The target was a cyclin N-terminal domain-containing protein from Tenebrionidae, possibly a single domain of it: MCLENESDLLSHWFLDIGKKSNMYNEPMLGEKTVKFFKQICDTFEQNTHVFIMSVEVAENYLRTKKSKNEKIADPLLAAVTISFICHKCEGALESLKVKHIVDLLFQLSKKSYSARQVLGMEGDILITLNGIIQMTTVLDDMDVIIEKYMSESRLKGSIRPLCLKILEYVYFERKKWFQQLKEIYSQNKECMNVFQHLISSKFYVPVSVLITAIELTHYRHVLDVDTVLADVTKHTKIHEDHVRLFAAKIIEVIKC

The starting binder was a nanobody, numbered sequentially along its chain: QVQLQESGGGLVQAGGSLRLSCAASGRTSSIISMGWYRQAPGKERELVATITRLGGAFYADSVRGRFTIARDNAKNTVYLQMNSLNPEDTAVYYCNAGTWDSSTGRRTDYWGQGTQVTVSS

A model of the two together, with the target as the first chain:
């Protein structure tokens, strides 16, 4: 019989793997494609969660097509349709219609698409993913971390928008920072195993984003970064330098 | 390594306005945020406003709606527009710049010498 309390439950969360092992162990989408999903989301006034879902769905779709040796005949149609699927999954009352998708496709390509083509692409995407759209994302993990470390801070409402902005850059620049970290950990197989564990853990990206946000804002008088990192080390047994390294890489991509 | 030069302080009547400026020089490419703190006699230094490289501005509750922080990227200069000043705003105002060491993931803070703002009733 397992004895549980709130402290024990949070300790288990810190050890959780946030997603299954990536079959390719590499990001699939480049910066231009990820920014394109952001542009679609901005055009339809969609939130950061729809943006993140769209990128994750697109990566899963592309990975599955590649594993089956299938090509995507119309990448533009696929991308806009993925955003449409994710909008509908978010459940916004102000729903997009297929005609809005057709109009956007015309604006972007100067070609007339039909509603049938959009609905057919939607079917292909859903079939390819076995009807599975992951509704929980790293944003949900980000909110767990914000709640844990910022719950009693007057800065909670101010820091979340900054964390979301940083998280967008994490997605924009994923190929770059992923390759940089992989190179740092490439000394031997043990270091590579540590990297694989870190990047797949629920805590690693959200904690690194929070640390980056705190360091950007000078909030040392309100929230001590060293205190947060010591607590994370207590739960995970992972030395704080791994988090600081990722935060450093996040800042590098922002400075560019 | 980063030098900060403040200007714009002085004496002003309650309800008046002042504009502080702070120019950064030296290794400014490492700066990730700039901001303003203040310290009244007998009190601890407190954050007034900060602006990050991402353009996000953050304000203390006591100045929200009255003060505006802005950055001139070309000049590495930050400004604090202070409107509707009251005597409780009287303090020494310090410019701050945070720099980032990309190899260690650690921040270093640089401070100006301070400029006095006095609001008479």
């Amino acid at each position: 019989m397992c004895l549980e309390n709130e402290s024990d439950l949070l300790s288990h969360w810190f050890l959780d793997i946030g997603k299954k092992s990536n079959m390719y162990n590499e990001p699939m989408l480049g910066e231009k494609t990820v920014k394109f999903f952001k542009q679609i989301c901005d055009t339809f006034e969609q939130n950061t969660h729809v943006f993140i879902m769209s990128v994750e769905v697109a990566e899963n779709y592309l990975r599955t097509k590649k594993s089956k040796n299938e090509k995507i005949a119309d990448p533009l149609l696929a991308a806009v349709t993925i955003s449409f699927i994710c909008h509908k999954c978010e459940g916004a009352l102000e729903s997009l219609k297929v005609k809005h998708i057709v109009d956007l496709l015309f604006q972007l390509s100067k070609k007339s698409y039909s509603a049938r083509q959009v609905l057919g692409m939607e079917g292909d995407i859903l079939i390819t993913l076995n009807g599975i759209i992951q509704m929980t994302t790293v944003l949900d993990d980000m909110d767990v971390i914000i709640e844990k470390y910022m719950s009693e801070s007057r800065l909670k409402g101010s820091i979340r928008p900054l964390c979301l902005k940083i998280l967008e850059y994490v997605y924009f620049e994923r190929k770059k920072w992923f390759q940089q970290l992989k190179e740092i950990y490439s000394q031997n197989k043990e270091c590579m195993n540590v990297f694989q564990h870190l990047i797949s853990s629920k805590f690693y990206v959200p904690v690194s984003v929070l640390i980056t946000a705190i360091e950007l804002t000078h909030y040392r008088h309100v929230l001590d970064v060293d205190t947060v990192l010591a607590d994370v080390t207590k739960h995970t047994k992972i030395h704080e330098d791994h988090v600081r390294l990722f935060a450093a890489k996040i800042i590098e991509v922002i400075k560019c | 390594q980063v030098q900060l030069q403040e200007s714009g302080g002085g004496l002003v009547q309650a309800g008046g306005s002042l504009r502080l400026s702070c120019a950064a020089s030296g290794r400014t490419s490492s700066i990730i945020s700039m901001g303003w703190y203040r310290q009244a006699p007998g009190k601890e230094r407190e954050l007034v406003a900060t602006i990050t490289r991402l353009g996000g501005a953050f304000y203390a509750d006591s100045v929200r709606g009255r003060f505006t922080i802005a950055r001139d990227n070309a000049k590495n200069t930050v400004y604090l527009q202070m409107n509707s000043l009251n005597p409780e705003d009287t303090a020494v105002y310090y410019c701050n710049a945070g720099t980032w060491d990309s190899s260690t993931g650690r921040r270093t803070d640089y401070w100006g010498q301070g400029t006095q703002v006095t609001v008479s009733s």

The target site was mostly helical. It combined hydrophobic residues, including Leu162, Tyr169, Leu216, Ile251 and Ile254, with charged ones, including Lys165, Glu215, Arg220, Glu240, Arg244 and Lys255. All structures and binding outcomes here were computed, not measured. The starting nanobody, the first running best, could not be placed reliably on the target.

## Variant 1: Gly98Asp and Gly105Ser

Checked in silico, Gly98Asp with Gly105Ser looked like a downgrade. Both changes lay in CDR3, but neither design settled into a trustworthy pose, so contacts could not explain the result.

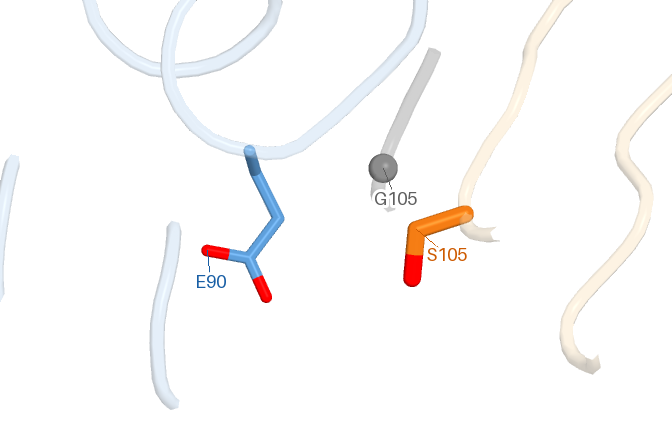
Gly105Ser near target Glu90, with the old binder laid onto the new pose (old side chain gray, new orange, target residues blue). Throughout, dashed lines are the polar contacts of just the one model drawn; the text goes by what most predictions agree on, which may be fewer bonds.

## Variant 2: Arg53Val

Relative to the running best, Arg53Val was predicted to benefit binding greatly. The nanobody now had a defined pose, with Val53 of CDR2 against target Ile254. A compact hydrophobic side chain plausibly suited that neighbor better than a long, charged one. This variant became the running best.

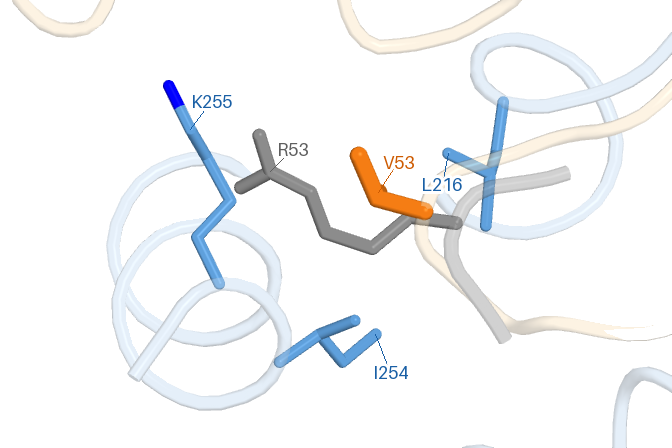
Arg53Val with target Leu216, Ile254 and Lys255.

## Variant 3: Thr52Leu and Ser102Asp

For Thr52Leu with Ser102Asp, the prediction was strongly unfavorable. Thr52 in CDR2 had rested on target Leu216, while Ser102 in CDR3 had grazed target Ala248. The variant had no reliable pose, and this pairing could not show which change was responsible.

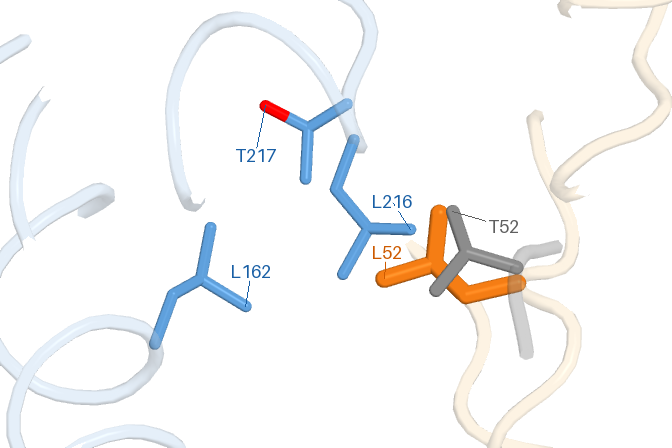
Thr52Leu laid onto the earlier design's pose, with target Leu162, Leu216 and Thr217.

## Variant 4: Ser30Asn and Gly56Asp

In silico, Ser30Asn with Gly56Asp looked like a wash. Position 30 in CDR1 only brushed target Lys255, before and after. In CDR2, Gly56 had made no lasting contact, whereas Asp56 lay against target Lys165 in a salt bridge. Binder Ser102 also met target Glu252, but binder Leu54 left target Leu162, Ile166 and Leu216. Gains and losses may have cancelled, and the pair was not kept.

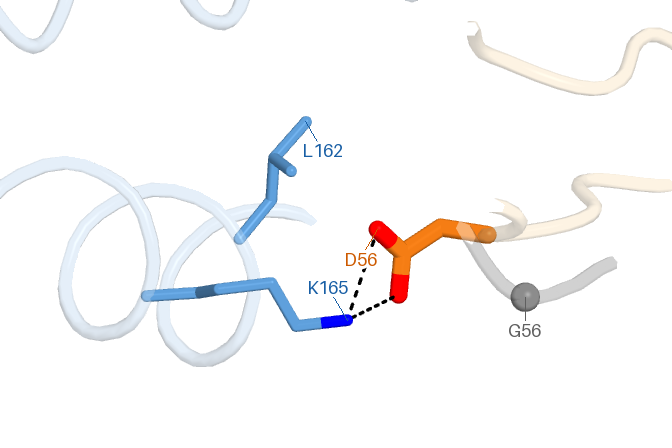
Gly56Asp with target Leu162 and Lys165.

## Variant 5: Thr52Leu

Thr52Leu alone was likely, by the calculation, to be very detrimental to binding. Leu52 contacted target Leu162 and Thr217 instead of Leu216, and binder Leu54 lost target Leu162, Ile166 and Leu216. The larger side chain probably displaced CDR2: a hydrophobic residue must also fit the space available.

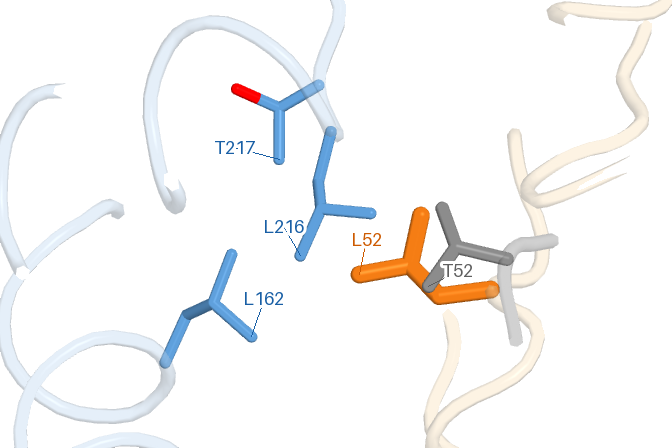
Thr52Leu with target Leu162, Leu216 and Thr217.

## Variant 6: Ser29Asp and Ser30Asn

The modelled effect of Ser29Asp with Ser30Asn was favorable. In CDR1, position 29 kept its backbone hydrogen bond to target Lys255, and position 30 still only skimmed that residue. Framework Tyr37 gained a hydrogen bond to target Arg220, while binder Leu54 came off target Lys165. Negative charge near Lys255 may have helped, although no salt bridge appeared. Both changes entered the running best.

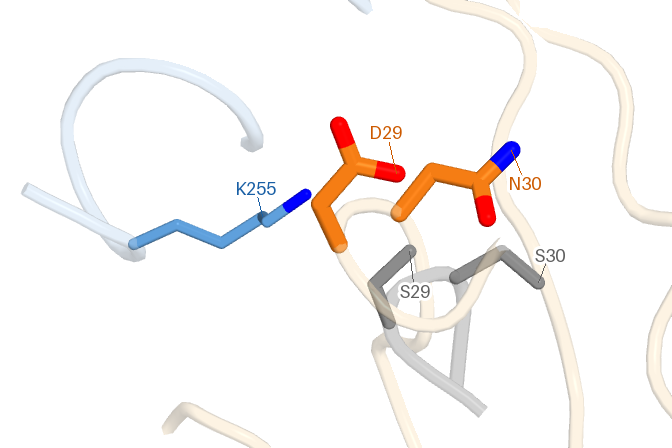
Ser29Asp and Ser30Asn with target Lys255.

## Variant 7: Ser33Ala and Gly56Asp

Checked computationally, Ser33Ala with Gly56Asp looked like an upgrade. Ala33 in CDR1, like the serine, only grazed target Leu216. Asp56 again formed a salt bridge with target Lys165, and binder Phe58 settled on target Thr217. Binder Tyr37 lost its hydrogen bond to target Arg220, and binder Leu54 lost target Leu162 and Ile166.

The salt bridge was an appealing explanation, but it had also appeared in the neutral variant 4, so neither change could claim sole credit. Both were carried forward.

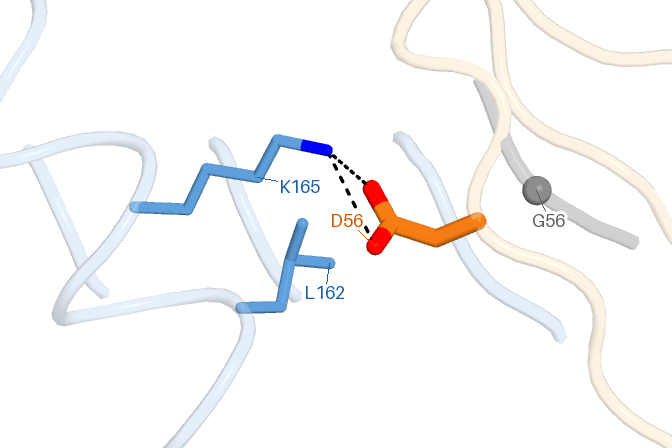
Gly56Asp with target Leu162 and Lys165.

## Variant 8: Ile31Trp and Gly105Asp

Against the running best, Ile31Trp with Gly105Asp was predicted to be neutral. In CDR1, Trp31 made a backbone hydrogen bond to target Lys255, which Ile31 had only brushed. Asp105 retained the glycine's backbone hydrogen bond to target Arg244 and added packing there, but no salt bridge. The extra contacts brought no evident benefit, and neither change was kept.

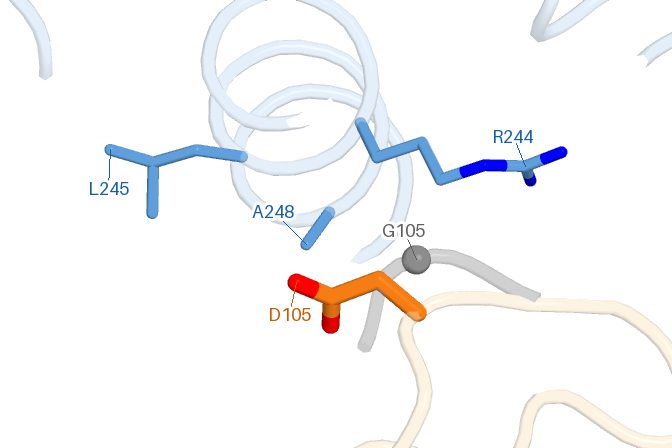
Gly105Asp with target Arg244, Leu245 and Ala248.

## Variant 9: Leu54Tyr

For Leu54Tyr, the prediction was unfavorable. Leu54 in CDR2 had nestled against target Lys165, Tyr169 and Ile254, with a backbone hydrogen bond to Lys165. Tyr54 kept Ile254 and reached Leu216 but lost the rest, perhaps because its ring could not occupy the leucine's space. New packing of binder Asp109 on target Arg220 did not compensate.

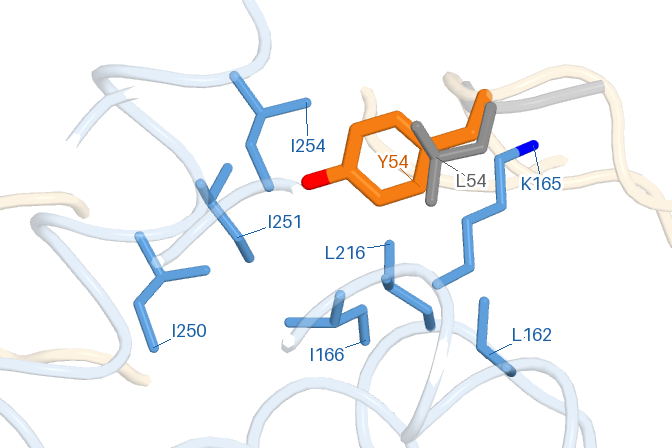
Leu54Tyr with target Leu162, Lys165, Ile166, Leu216, Ile250, Ile251 and Ile254.

## Variant 10: Thr50Ser and Arg107Glu

In silico, Thr50Ser with Arg107Glu looked like a large downgrade. Position 50 in CDR2 stayed in marginal contact with target His218. Arg107 in CDR3 had lain against target Glu215 and the like-charged Arg220, hydrogen bonding to the Glu215 backbone.

Glu107 kept the packing and gained a salt bridge to Arg220, but lost the hydrogen bond and put negative charge beside Glu215. Binder Arg106 also lost its salt bridge to target Glu240. The charge reversal was the likelier cause, though it was not tested alone.

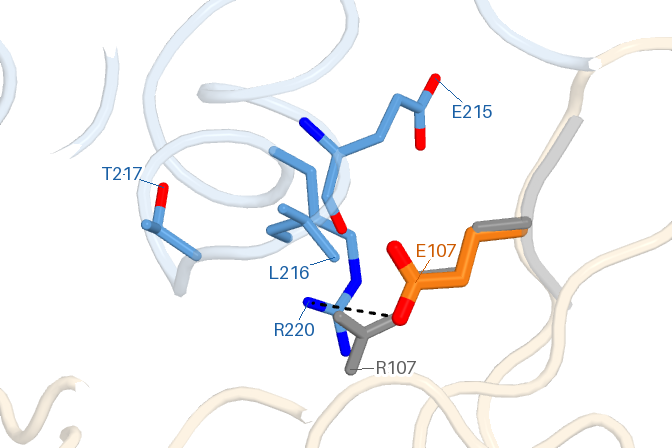
Arg107Glu with target Glu215, Leu216, Thr217 and Arg220.

## Variant 11: Leu54Val

Compared with the running best, Leu54Val was expected to be detrimental to binding. Val54 preserved the backbone hydrogen bond to target Lys165 and the packing on Lys165 and Ile254, but fell short of Tyr169. Binder Phe58 picked up target Leu162. Both the larger and the smaller replacement had lost Tyr169, suggesting that leucine's length and shape mattered.

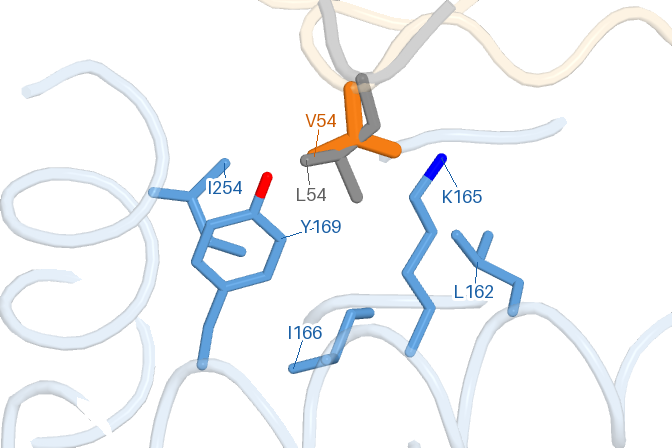
Leu54Val with target Leu162, Lys165, Ile166, Tyr169 and Ile254.

## Variant 12: Thr52Met and Gly105Met

The computed effect of Thr52Met with Gly105Met was strongly unfavorable. Met52 kept target Leu216 and added Leu162. Met105 held the backbone hydrogen bond to target Arg244 and spread across Asp241, Arg244, Leu245 and Ala248. Binder Tyr37 lost a hydrogen bond to target His221. The contacts hardly explained so large a drop, though crowding at position 52 would agree with variant 5.

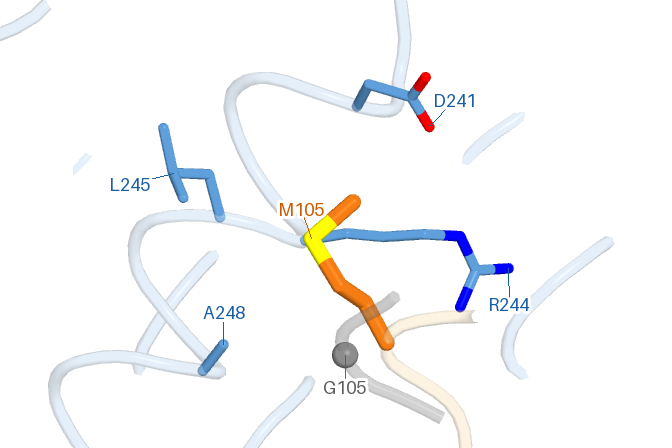
Gly105Met with target Asp241, Arg244, Leu245 and Ala248.

## Variant 13: Thr104Ser

Checked in silico, Thr104Ser looked like a wash. This CDR3 position only grazed target Arg244 with either residue, so the missing methyl group probably had little role. Threonine stayed.

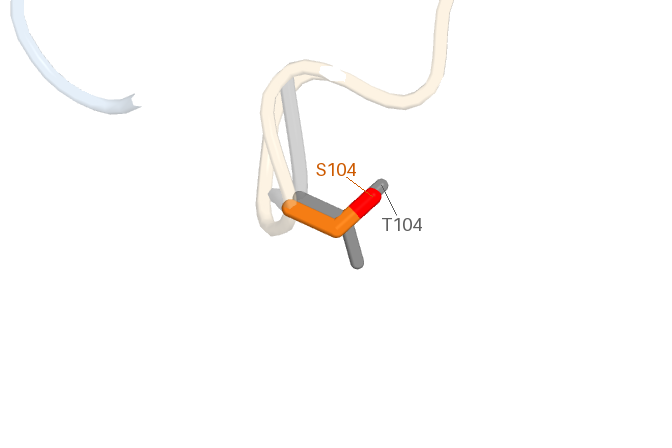
Thr104Ser, with no target residue close enough to be drawn.

## Variant 14: Asp56Gln and Gly105Ala

Relative to the running best, Asp56Gln with Gly105Ala was predicted to weaken binding. Uncharged Gln56 gave up the salt bridge to target Lys165 and leaned on Leu162, as did binder Phe58. Ala105 kept the backbone hydrogen bond to target Arg244 and added packing, while binder Tyr37 lost its packing on target His221. The missing salt bridge was a plausible but unisolated cause.

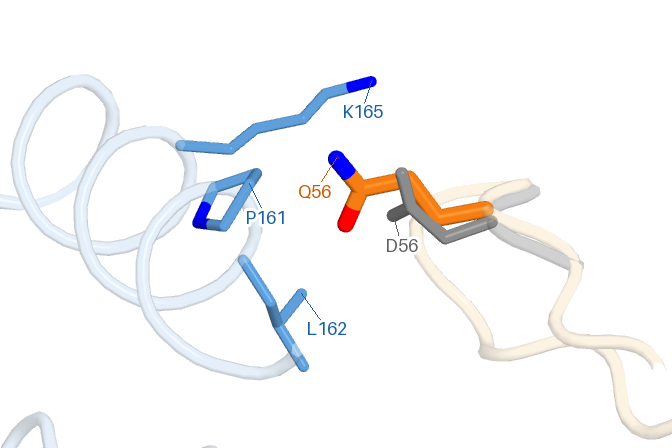
Asp56Gln with target Pro161, Leu162 and Lys165.

## What the target wanted

The overall best was variant 7, carrying Ser29Asp, Ser30Asn, Ser33Ala, Arg53Val and Gly56Asp. It had a confidently modelled interface and was predicted to bind far better than the start: QVQLQESGGGLVQAGGSLRLSCAASGRTDNIIAMGWYRQAPGKERELVATITVLGDAFYADSVRGRFTIARDNAKNTVYLQMNSLNPEDTAVYYCNAGTWDSSTGRRTDYWGQGTQVTVSS

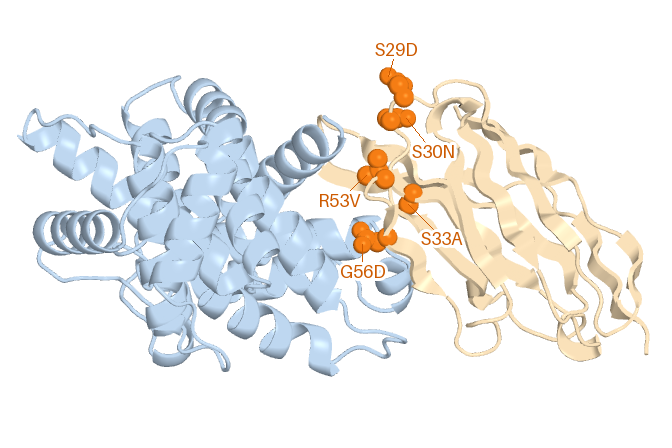
The final complex, with the target pale blue, the binder pale orange and side chains that differed from the start as orange spheres.

In CDR2, the predictions favored a small Thr52 on target Leu216, Leu54 reaching target Lys165, Tyr169 and Ile254, and probably an acidic residue at 56 for Lys165. Valine was much preferred to arginine at 53, although its Ile254 contact was not evident in the final model.

In CDR3, Trp100, never varied, covered target Glu215, Ala247, Ala248 and Ile251. Binder Arg106 paired with target Asp226 and Glu240, Arg107 bonded to the target Glu215 backbone, and Asp109 paired with target Arg220. Binder Asp29 and Gly105 made backbone hydrogen bonds to target Lys255 and Arg244, respectively. Further support came from binder Ile32 on target Leu216, Tyr37 on His221, Leu47 on His218, and Phe58 on Thr217 and His218.

The predictions argued against bulk at binder position 52, against tyrosine or valine at 54 and, less certainly, against removing the charge at 56 or reversing it at 107. No variant that enlarged Gly105 improved the predicted binding.